# Fitting a minibinder to the helices of a winged helix domain

A surface that mixes oily side chains with charged ones poses a double problem. A binder has to cover the nonpolar parts snugly enough to exclude water, while leaving each nearby charge either solvated or paired. The site studied here, on a winged helix DNA-binding domain-containing protein from Chlorobiaceae, is such a surface.

Target sequence: MSLEPSKDKKDYNHQLLDKVIHARIRFAALAYLMSVPEASFVDIRDSIRATDGNLSIHLRKLEAARYVECMKSFESRKPLTNYRVTSEGREAFARYLRNVEKFCEDMPDLQVQTA

Starting binder, 89 residues: SDIDEILKELRKIIKEEVEEFFEEHGFDSPIAKTIVNVVFNQMESRFKKPEDSSGSKDKKEIKKKIKKEIQKFVPGLMFILESMFKDDD

Here is the predicted structure of the unmutated complex.
């Protein structure tokens, strides 16, 4: 039972990728929130197809990292709680994708090396 | 400008690849749009700088360079996305 592929020859280090962002729900939530000025919990949940409990946990992690903030306002006499990406979140997402590019440049090019 | 037109076309290619991926996973297309926008900003800043040092009017060479960057990035991006979405915790 070998669980060690040949990747141990190279120090592939996912740690270049922001661990707060490198998760399906958090990545999707950030990307969605960057596309709108703000969104409610339900808007985010439906757009990224998450469960309530899962999304709640992941939004807290994004808030703790300061990538997302919770905003309270009023709409038609009712309090409204919305989320939006922060400046830090926008920069972190951009850095994440830039690091994906660098991660890909550091990967062995299996197709090119056979030429 | 010619470079802007080339980047616009390549942006469209990236958008189609990423958008198809997220549609297959049931996500909204705004997620793909965000990814494309961020990647485009990175590419735009990179390719608009080399024009000063090159001085070459060879648009084929610039287009080839842009295509090469996308061919590297898109598979890597899809690899990362599959890793995250395959890992459904």
């Amino acid at each position: 039972m070998s669980l060690e592929p040949s990747k141990d020859k190279k120090d592939y280090n996912h740690q270049l990728l922001d661990k707060v962002i490198h998760a399906r729900i958090r990545f999707a939530a950030l990307a969605y929130l960057m596309s709108v000025p703000e969104a409610s919990f339900v808007d985010i949940r439906d757009s990224i197809r998450a469960t309530d409990g899962n999304l709640s946990i992941h939004l807290r992690k994004l808030e703790a990292a300061r990538y997302v903030e919770c905003m309270k306002s009023f709409e038609s006499r009712k309090p409204l709680t919305n989320y939006r990406v922060t400046s830090e979140g926008r920069e972190a997402f951009a850095r994440y994708l830039r690091n994906v590019e660098k991660f890909c440049e550091d990967m062995p090019d299996l197709q090119v090396q056979t030429a | 400008s010619d470079i802007d037109e080339i980047l616009k076309e390549l942006r469209k290619i990236i958008k189609e690849e990423v958008e198809e991926f997220f549609e297959e996973h049931g996500f909204d297309s705004p997620i793909a749009k965000t990814i494309v926008n961020v990647v485009f900003n990175q590419m735009e800043s990179r390719f608009k700088k080399p024009e000063d040092s090159s001085g070459s009017k060879d648009k084929k060479e610039i287009k080839k360079k842009i295509k090469k960057e996308i061919q590297k990035f898109v598979p890597g991006l899809m690899f990362i996305l599959e890793s995250m979405f395959k890992d459904d915790d």

All structures and binding outcomes here are computational estimates, and none has been measured.

In the starting model, binder helix 2 lies against target A31, M34, F93 and L97, while helix 3 runs past target V100 and F103 to H22, R24 and F27. Each round is compared with the parent, the best design up to that point.

## The nonpolar faces of helices 2 and 3

Round 1 changes F to M at position 73 and F to Y at position 85, and predicted binding is weaker. Binder F73 rests against target E101, whereas the flexible methionine only grazes target C104. Y85 keeps the old contact with target R24. The binder shifts, gaining a salt bridge from its R46 to target E105 but losing the hydrogen bond from its T34 to the backbone of target A31.

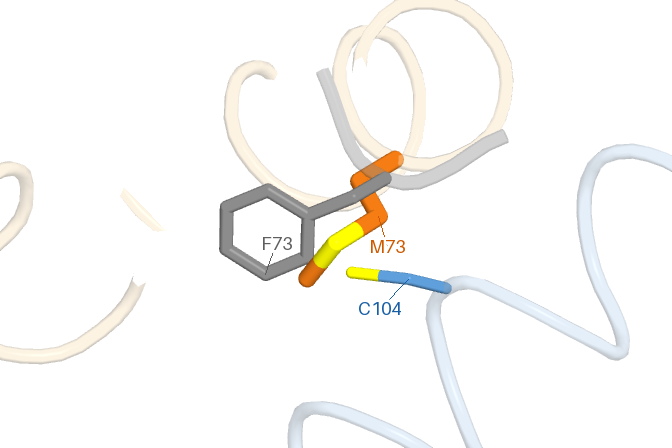
F to M at position 73 near target C104, with the old binder laid onto the new pose; in close-ups the old side chain is gray, the new one orange and target residues blue. Only one of the repeated predictions is pictured each time, with dashes for its possible hydrogen bonds; only those that persist from model to model count as bonds in the text.

Round 2 pairs F to L at position 73 with the same F to Y at position 85, and it also scores below the parent. The model cannot place this variant reliably, so there are no new contacts to read. The loss of the ring at 73, the added hydroxyl at 85, or both could be responsible.

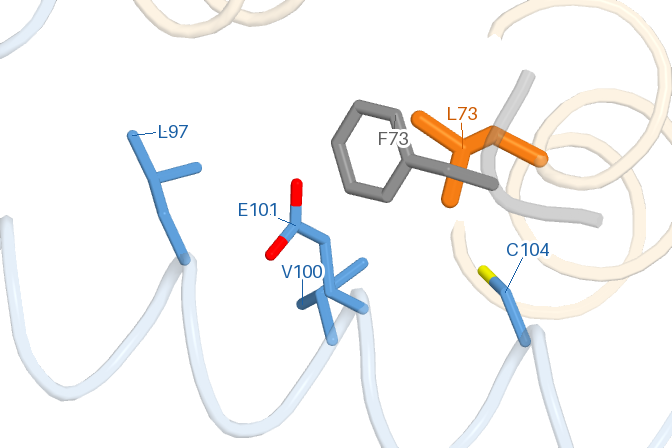
F to L at position 73, with target L97, V100, E101 and C104.

With L to M at position 81 and M to I at position 84, round 3 is a poorer predicted binder. M81 still meets target F27, and I84 keeps target H22, A23 and F27 while adding R24. The contacts do not explain the drop, though a stiff, branched isoleucine may settle less comfortably here than methionine.

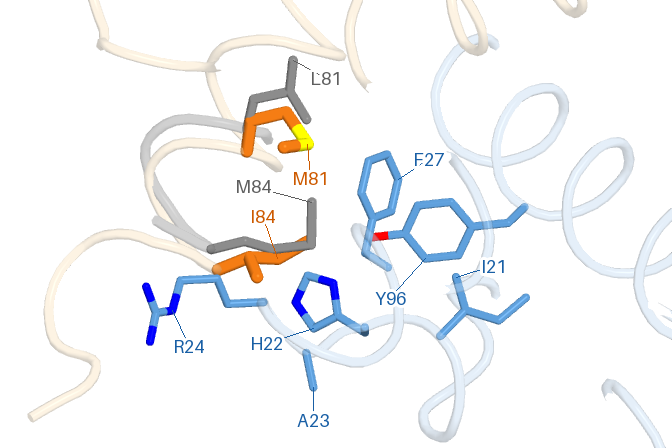
M to I at position 84 and L to M at position 81, with target H22, A23, R24, F27 and Y96.

In round 4, V to I at position 38 and L to F at position 77 are predicted to diminish binding. I38 keeps target F93 and L97 but trades A94 for M34. F77 packs against target L97 and V100, which the leucine only brushed. Enlarging two side chains that both face L97 may crowd the interface. The starting design remains the parent.

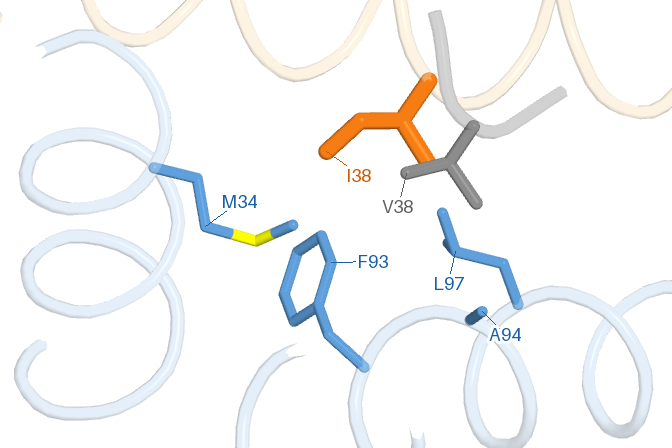
V to I at position 38, with target M34, F93, A94 and L97.

## The edge near target E105

Round 5 introduces E to N at position 17 and K to R at position 72, giving a better predicted binder. Position 17 has no lasting contact with the target in either form. Binder K72 hardly reaches target C104 and E105, but R72 lies against E105 and forms a salt bridge with it. Arginine's broad guanidinium group suits a carboxylate and is the likelier cause, although it is not tested alone. This variant becomes the parent.

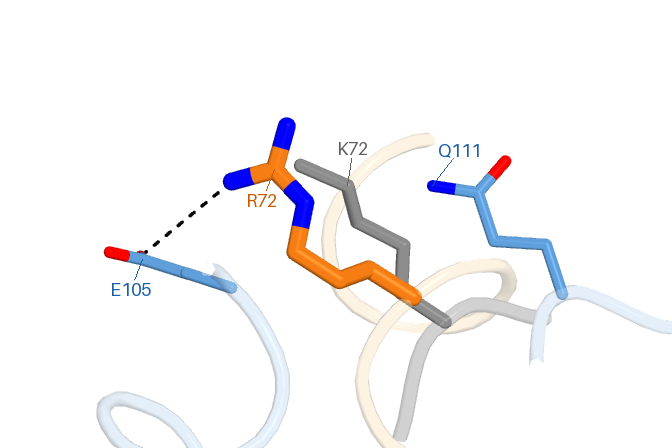
K to R at position 72, with target E105 and Q111.

## The patches around target A31 and F27

Round 6 makes I to V at position 31 and M to F at position 84, and scores far below the new parent. Binder I31 covers target A31 and Y32, and M84 fits against target H22, A23 and F27. The variant has no dependable pose. Shortening one side chain and putting a rigid ring in place of the other could spoil the fit at both patches.

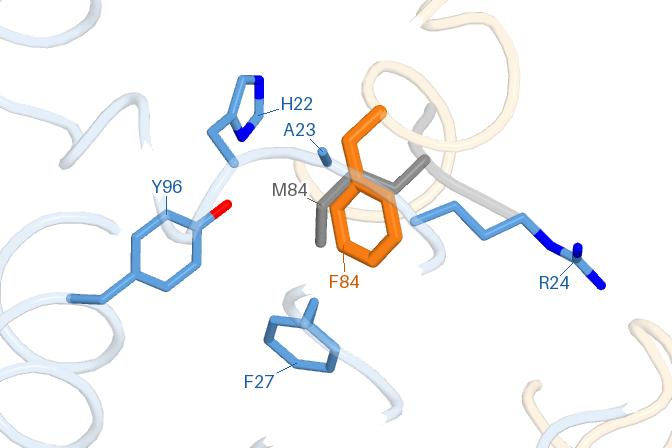
M to F at position 84, with target H22, A23, R24, F27 and Y96.

For round 7, T to G at position 34 and F to L at position 79, predicted binding is much weaker. Binder T34 does two jobs, hydrogen bonding to the backbone of target A31 and packing against A31 and M34. Glycine has no side chain for either and tends to destabilize helices. Binder F79 touches target M107 and L110 in this parent, but what leucine does there is unclear because the variant's placement is uncertain.

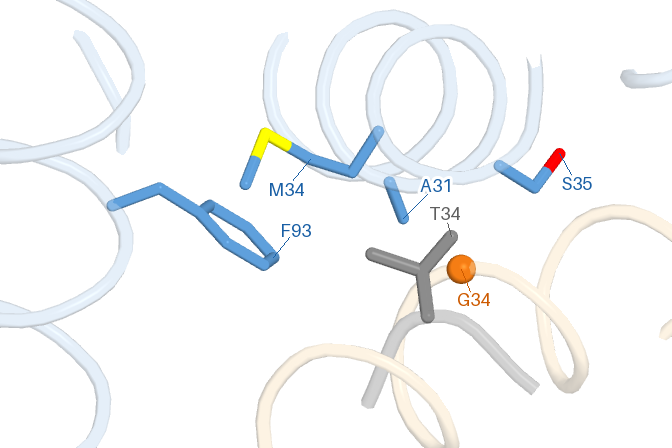
T to G at position 34, with target A31, M34, S35 and F93.

## The charges around target R98 and E101

Round 8 combines Q to R at position 42 with D to E at position 88, and is a much poorer predicted binder. Binder Q42 hydrogen bonds to the backbone of target A94 and touches A94 and R98, while D88 has no stable partner in this parent. No trustworthy pose emerges. One possible difficulty is that arginine brings a positive charge next to target R98.

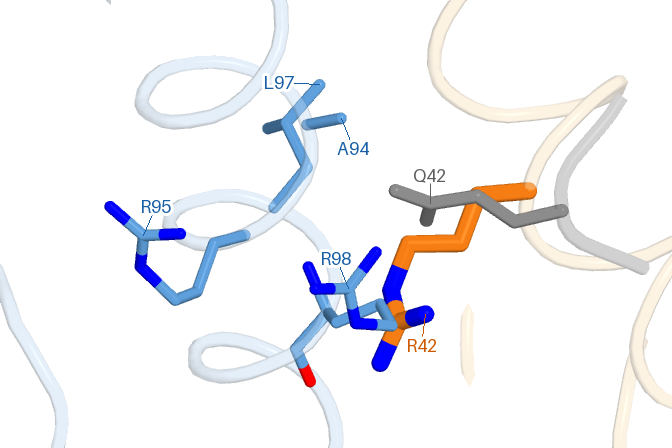
Q to R at position 42, with the variant laid onto the earlier design's pose near target A94, L97 and R98.

Round 9 repeats Q to R at position 42, now with E to I at position 69, and the pair is predicted to boost binding. R42 gives up the backbone hydrogen bond and sits against the like-charged target R98, but it forms a salt bridge with target E101. Binder E69 had placed a negative charge near that same glutamate, and I69, which only skims it, removes the repulsion.

The salt bridge from binder R72 to target E105 is lost, yet this variant becomes the parent. Set beside round 8, it suggests that the value of R42 depends on its company, perhaps because it helps only once the nearby acid is gone.

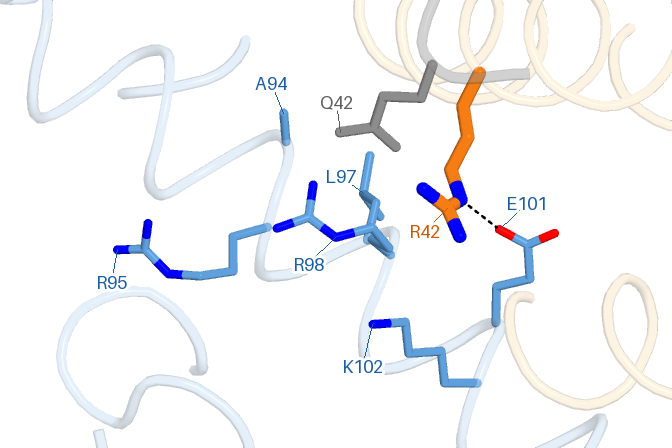
Q to R at position 42, with target A94, L97, R98 and E101.

## The seating of the helices and the loop at position 27

In round 10, I to F at position 35 and P to Y at position 75 score below the parent. F35 meets target F27 as the isoleucine did, and Y75 reaches target M107 and L110, where proline barely grazed V112. The binder moves, however, parting its F27 from target I48 and its I31 from target A31, and breaking the T34 hydrogen bond. The added bulk seems to buy new contacts at the cost of existing ones.

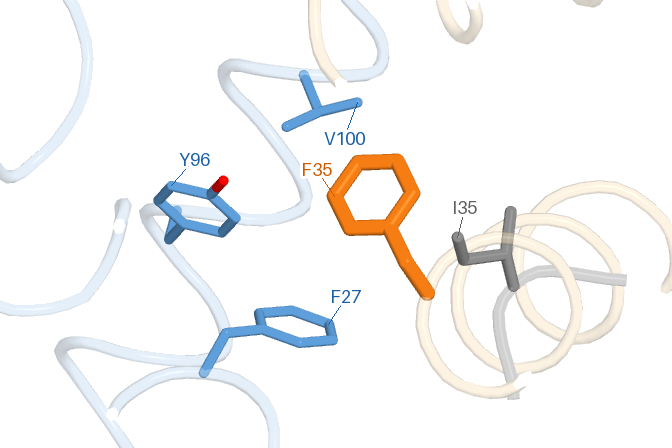
I to F at position 35, with the old binder laid onto the new pose near target F27, Y96 and V100.

Round 11 changes F to E at position 27 and F to A at position 79, which is predicted to diminish binding sharply. Binder F27 lies on target I48 and R49, whereas the glutamate forms a salt bridge with target R24. A79 touches target F103, although F79 has no steady contact in this parent. The pose shifts, and binder I31 and T34 both leave target A31. An ion pair apparently cannot make up for this nonpolar seating.

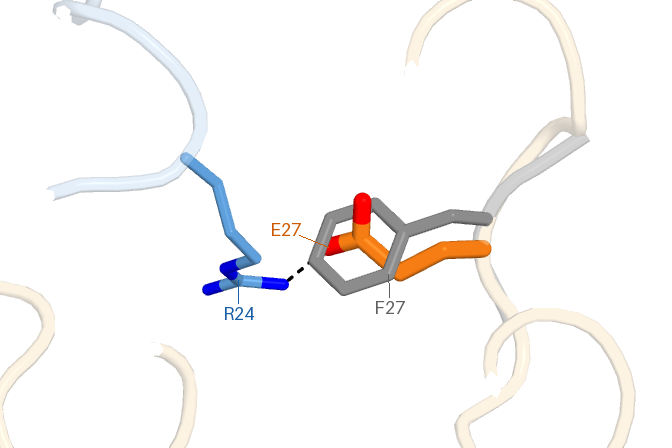
F to E at position 27, with the old binder laid onto the new pose near target R24.

R to K at position 72 and F to Y at position 73 make round 12 a far poorer predicted binder. K72 hydrogen bonds to the backbone of target E105, which the arginine only brushes in this parent. Y73 keeps target E101 but exchanges V100 for C104, perhaps to accommodate its hydroxyl. The binder slides, and the same contacts with target I48 and A31 disappear as in round 10.

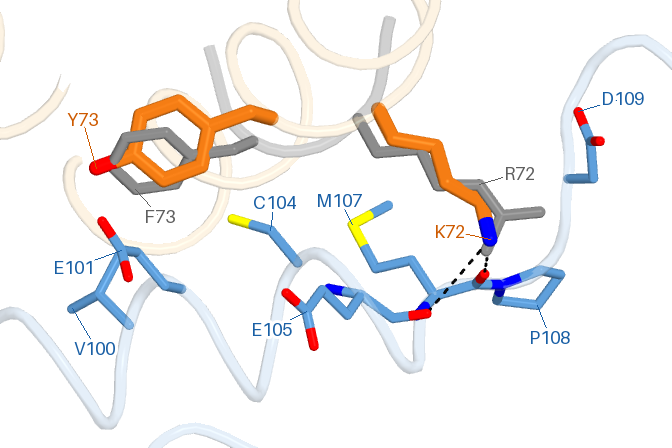
R to K at position 72 and F to Y at position 73, with target V100, E101, C104 and E105.

## Positions away from the contact surface

Round 13 brings E to L at position 16 and S to E at position 83, and predicted binding is stronger. Neither position holds a steady contact with the target before or after. Elsewhere, binder R72 gains a hydrogen bond to the backbone of target C104, and binder L77 settles against target V100. The effect may be indirect, since leucine and glutamate both suit helices, but the contacts give no firm cause. Both mutations pass into the new parent.

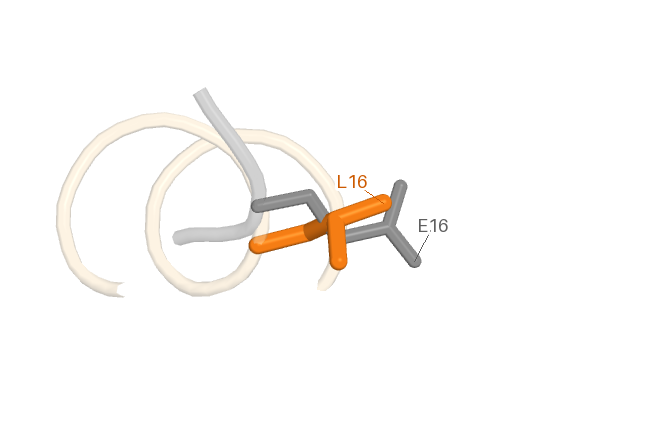
E to L at position 16, with no target residue close enough to be drawn.

## The surface from target H22 to A31, and the side of helix 3

With I to V at position 31 and D to E at position 88, round 14 scores below the parent. The longer E88 reaches target R24 and forms a salt bridge. V31, one carbon smaller than isoleucine, keeps target Y32 but lets go of A31. An exposed ion pair competes with water, so it may be worth less than the packing given up.

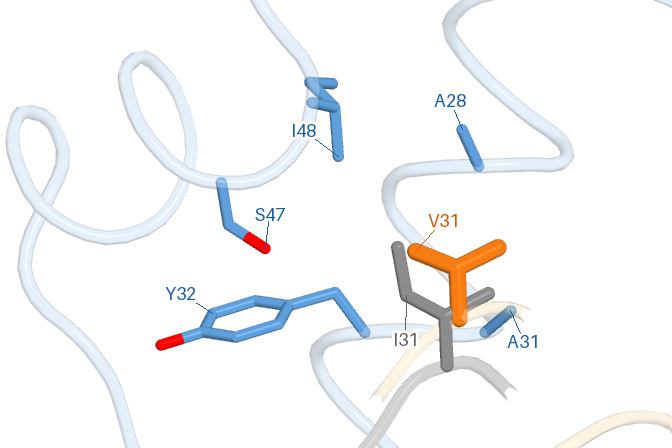
I to V at position 31, with target A28, A31, Y32 and I48.

Round 15 tries F to Y at position 27 and M to F at position 84, and predicted binding is far weaker. Y27 retains target I48 but loses R49, and F84 swaps target A23 for R24. Binder F85 also comes off target F27, and binder V39 off target L97. The ring at 84 may disturb its neighbor's packing, though the tyrosine could share the blame.

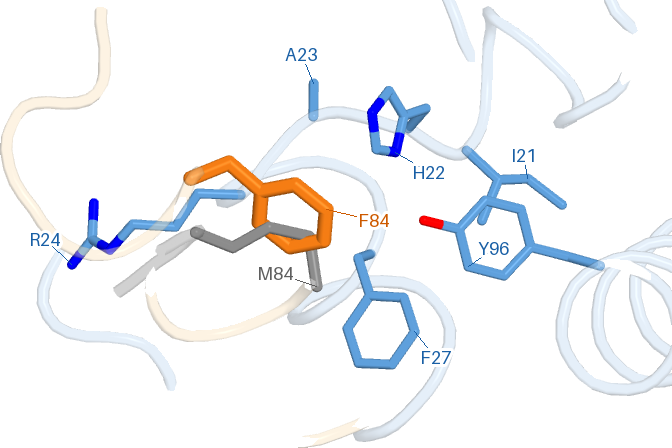
M to F at position 84, with target H22, A23, R24, F27 and Y96.

Round 16 joins T to G at position 34 with M to F at position 84, and the result scores well below the parent. The modelled pose is too uncertain to interpret. Glycine again removes the hydroxyl that bonds to target A31, and phenylalanine replaces the adaptable chain lying on target H22, A23 and F27. Each mutation has accompanied a large predicted loss before, though never alone.

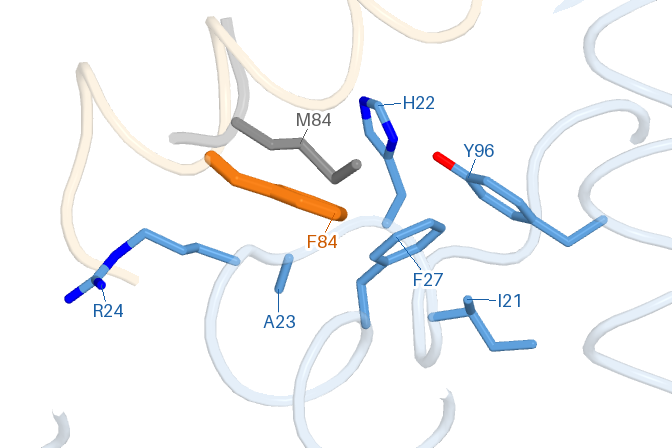
M to F at position 84, with the variant laid onto the earlier design's pose near target H22, A23, R24 and F27.

In round 17, M to K at position 43 and F to R at position 79 are predicted to diminish binding greatly. Binder M43 only grazes target E101, F79 has no steady partner, and neither new residue finds one. Binder R72 loses its hydrogen bond to target C104, which seems too little to explain the drop. Replacing two nonpolar residues with charges may unsettle the binder's own packing.

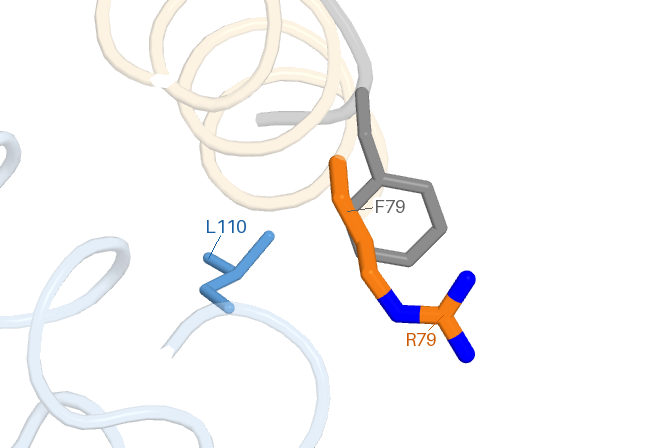
F to R at position 79, with target L110.

Round 18 combines I to V at position 31 with F to Y at position 85 and yields a much poorer predicted binder. V31 leaves target A31 and Y32 for A28 and I48. Y85 keeps target R24 but loses target F27, a nonpolar surface that may not suit its hydroxyl. Binder V38 and L77 also release target A94 and V100, respectively, and the parent stands.

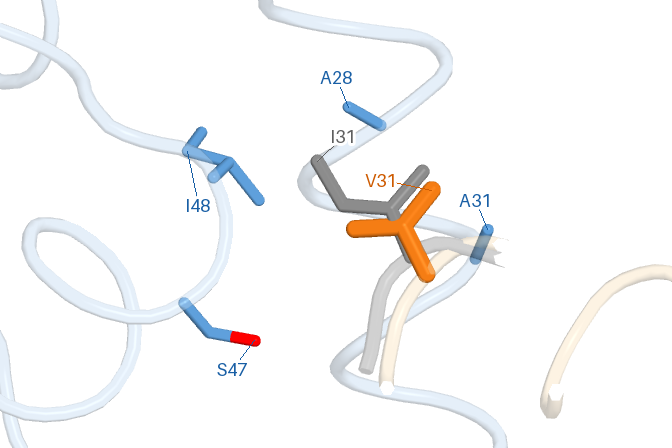
I to V at position 31, with the old binder laid onto the new pose near target A28, A31, S47 and I48.

## What this target wants from a binder

The best design is the one from round 13, which scores far above the start and has a confidently predicted interface. It carries E to L at position 16, E to N at 17, Q to R at 42, E to I at 69, K to R at 72 and S to E at 83.

Final sequence: SDIDEILKELRKIIKLNVEEFFEEHGFDSPIAKTIVNVVFNRMESRFKKPEDSSGSKDKKEIKKKIKKIIQRFVPGLMFILEEMFKDDD

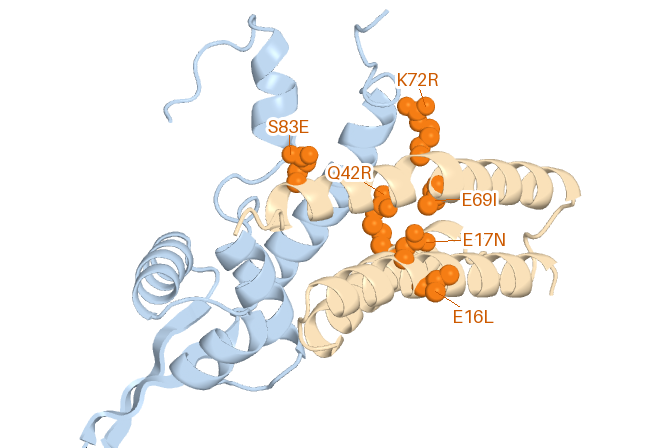
The whole final complex, with the target pale blue, the binder pale orange and side chains that differ from the start as orange spheres.

The predictions favor keeping the nonpolar center as it is. Binder F27 covers target I48 and R49, I31 covers target A31 and Y32, and T34 supplies both packing and a hydrogen bond to the A31 backbone. Compact aliphatic side chains at binder positions 35, 38 and 39 line target F27, F93 and L97. On helix 3, F73, L77 and I80 meet target V100, while L81, the flexible M84 and F85 gather around target F27.

Along the acidic edge, the predictions favor positive charge that can reach a partner. In the final model, binder R42 and R46 pair with target E101, while R72 pairs with target D109 and hydrogen bonds to the backbone of C104 and M107. Position 69 appears better uncharged.

Because every round changes two residues, the cautions are inferences. The predictions argue against shortening binder I31, stripping T34, enlarging the core residues, putting a ring at 84, replacing the phenylalanines at 27, 73, 79 and 85, or adding a salt bridge at the expense of the packing on target A31.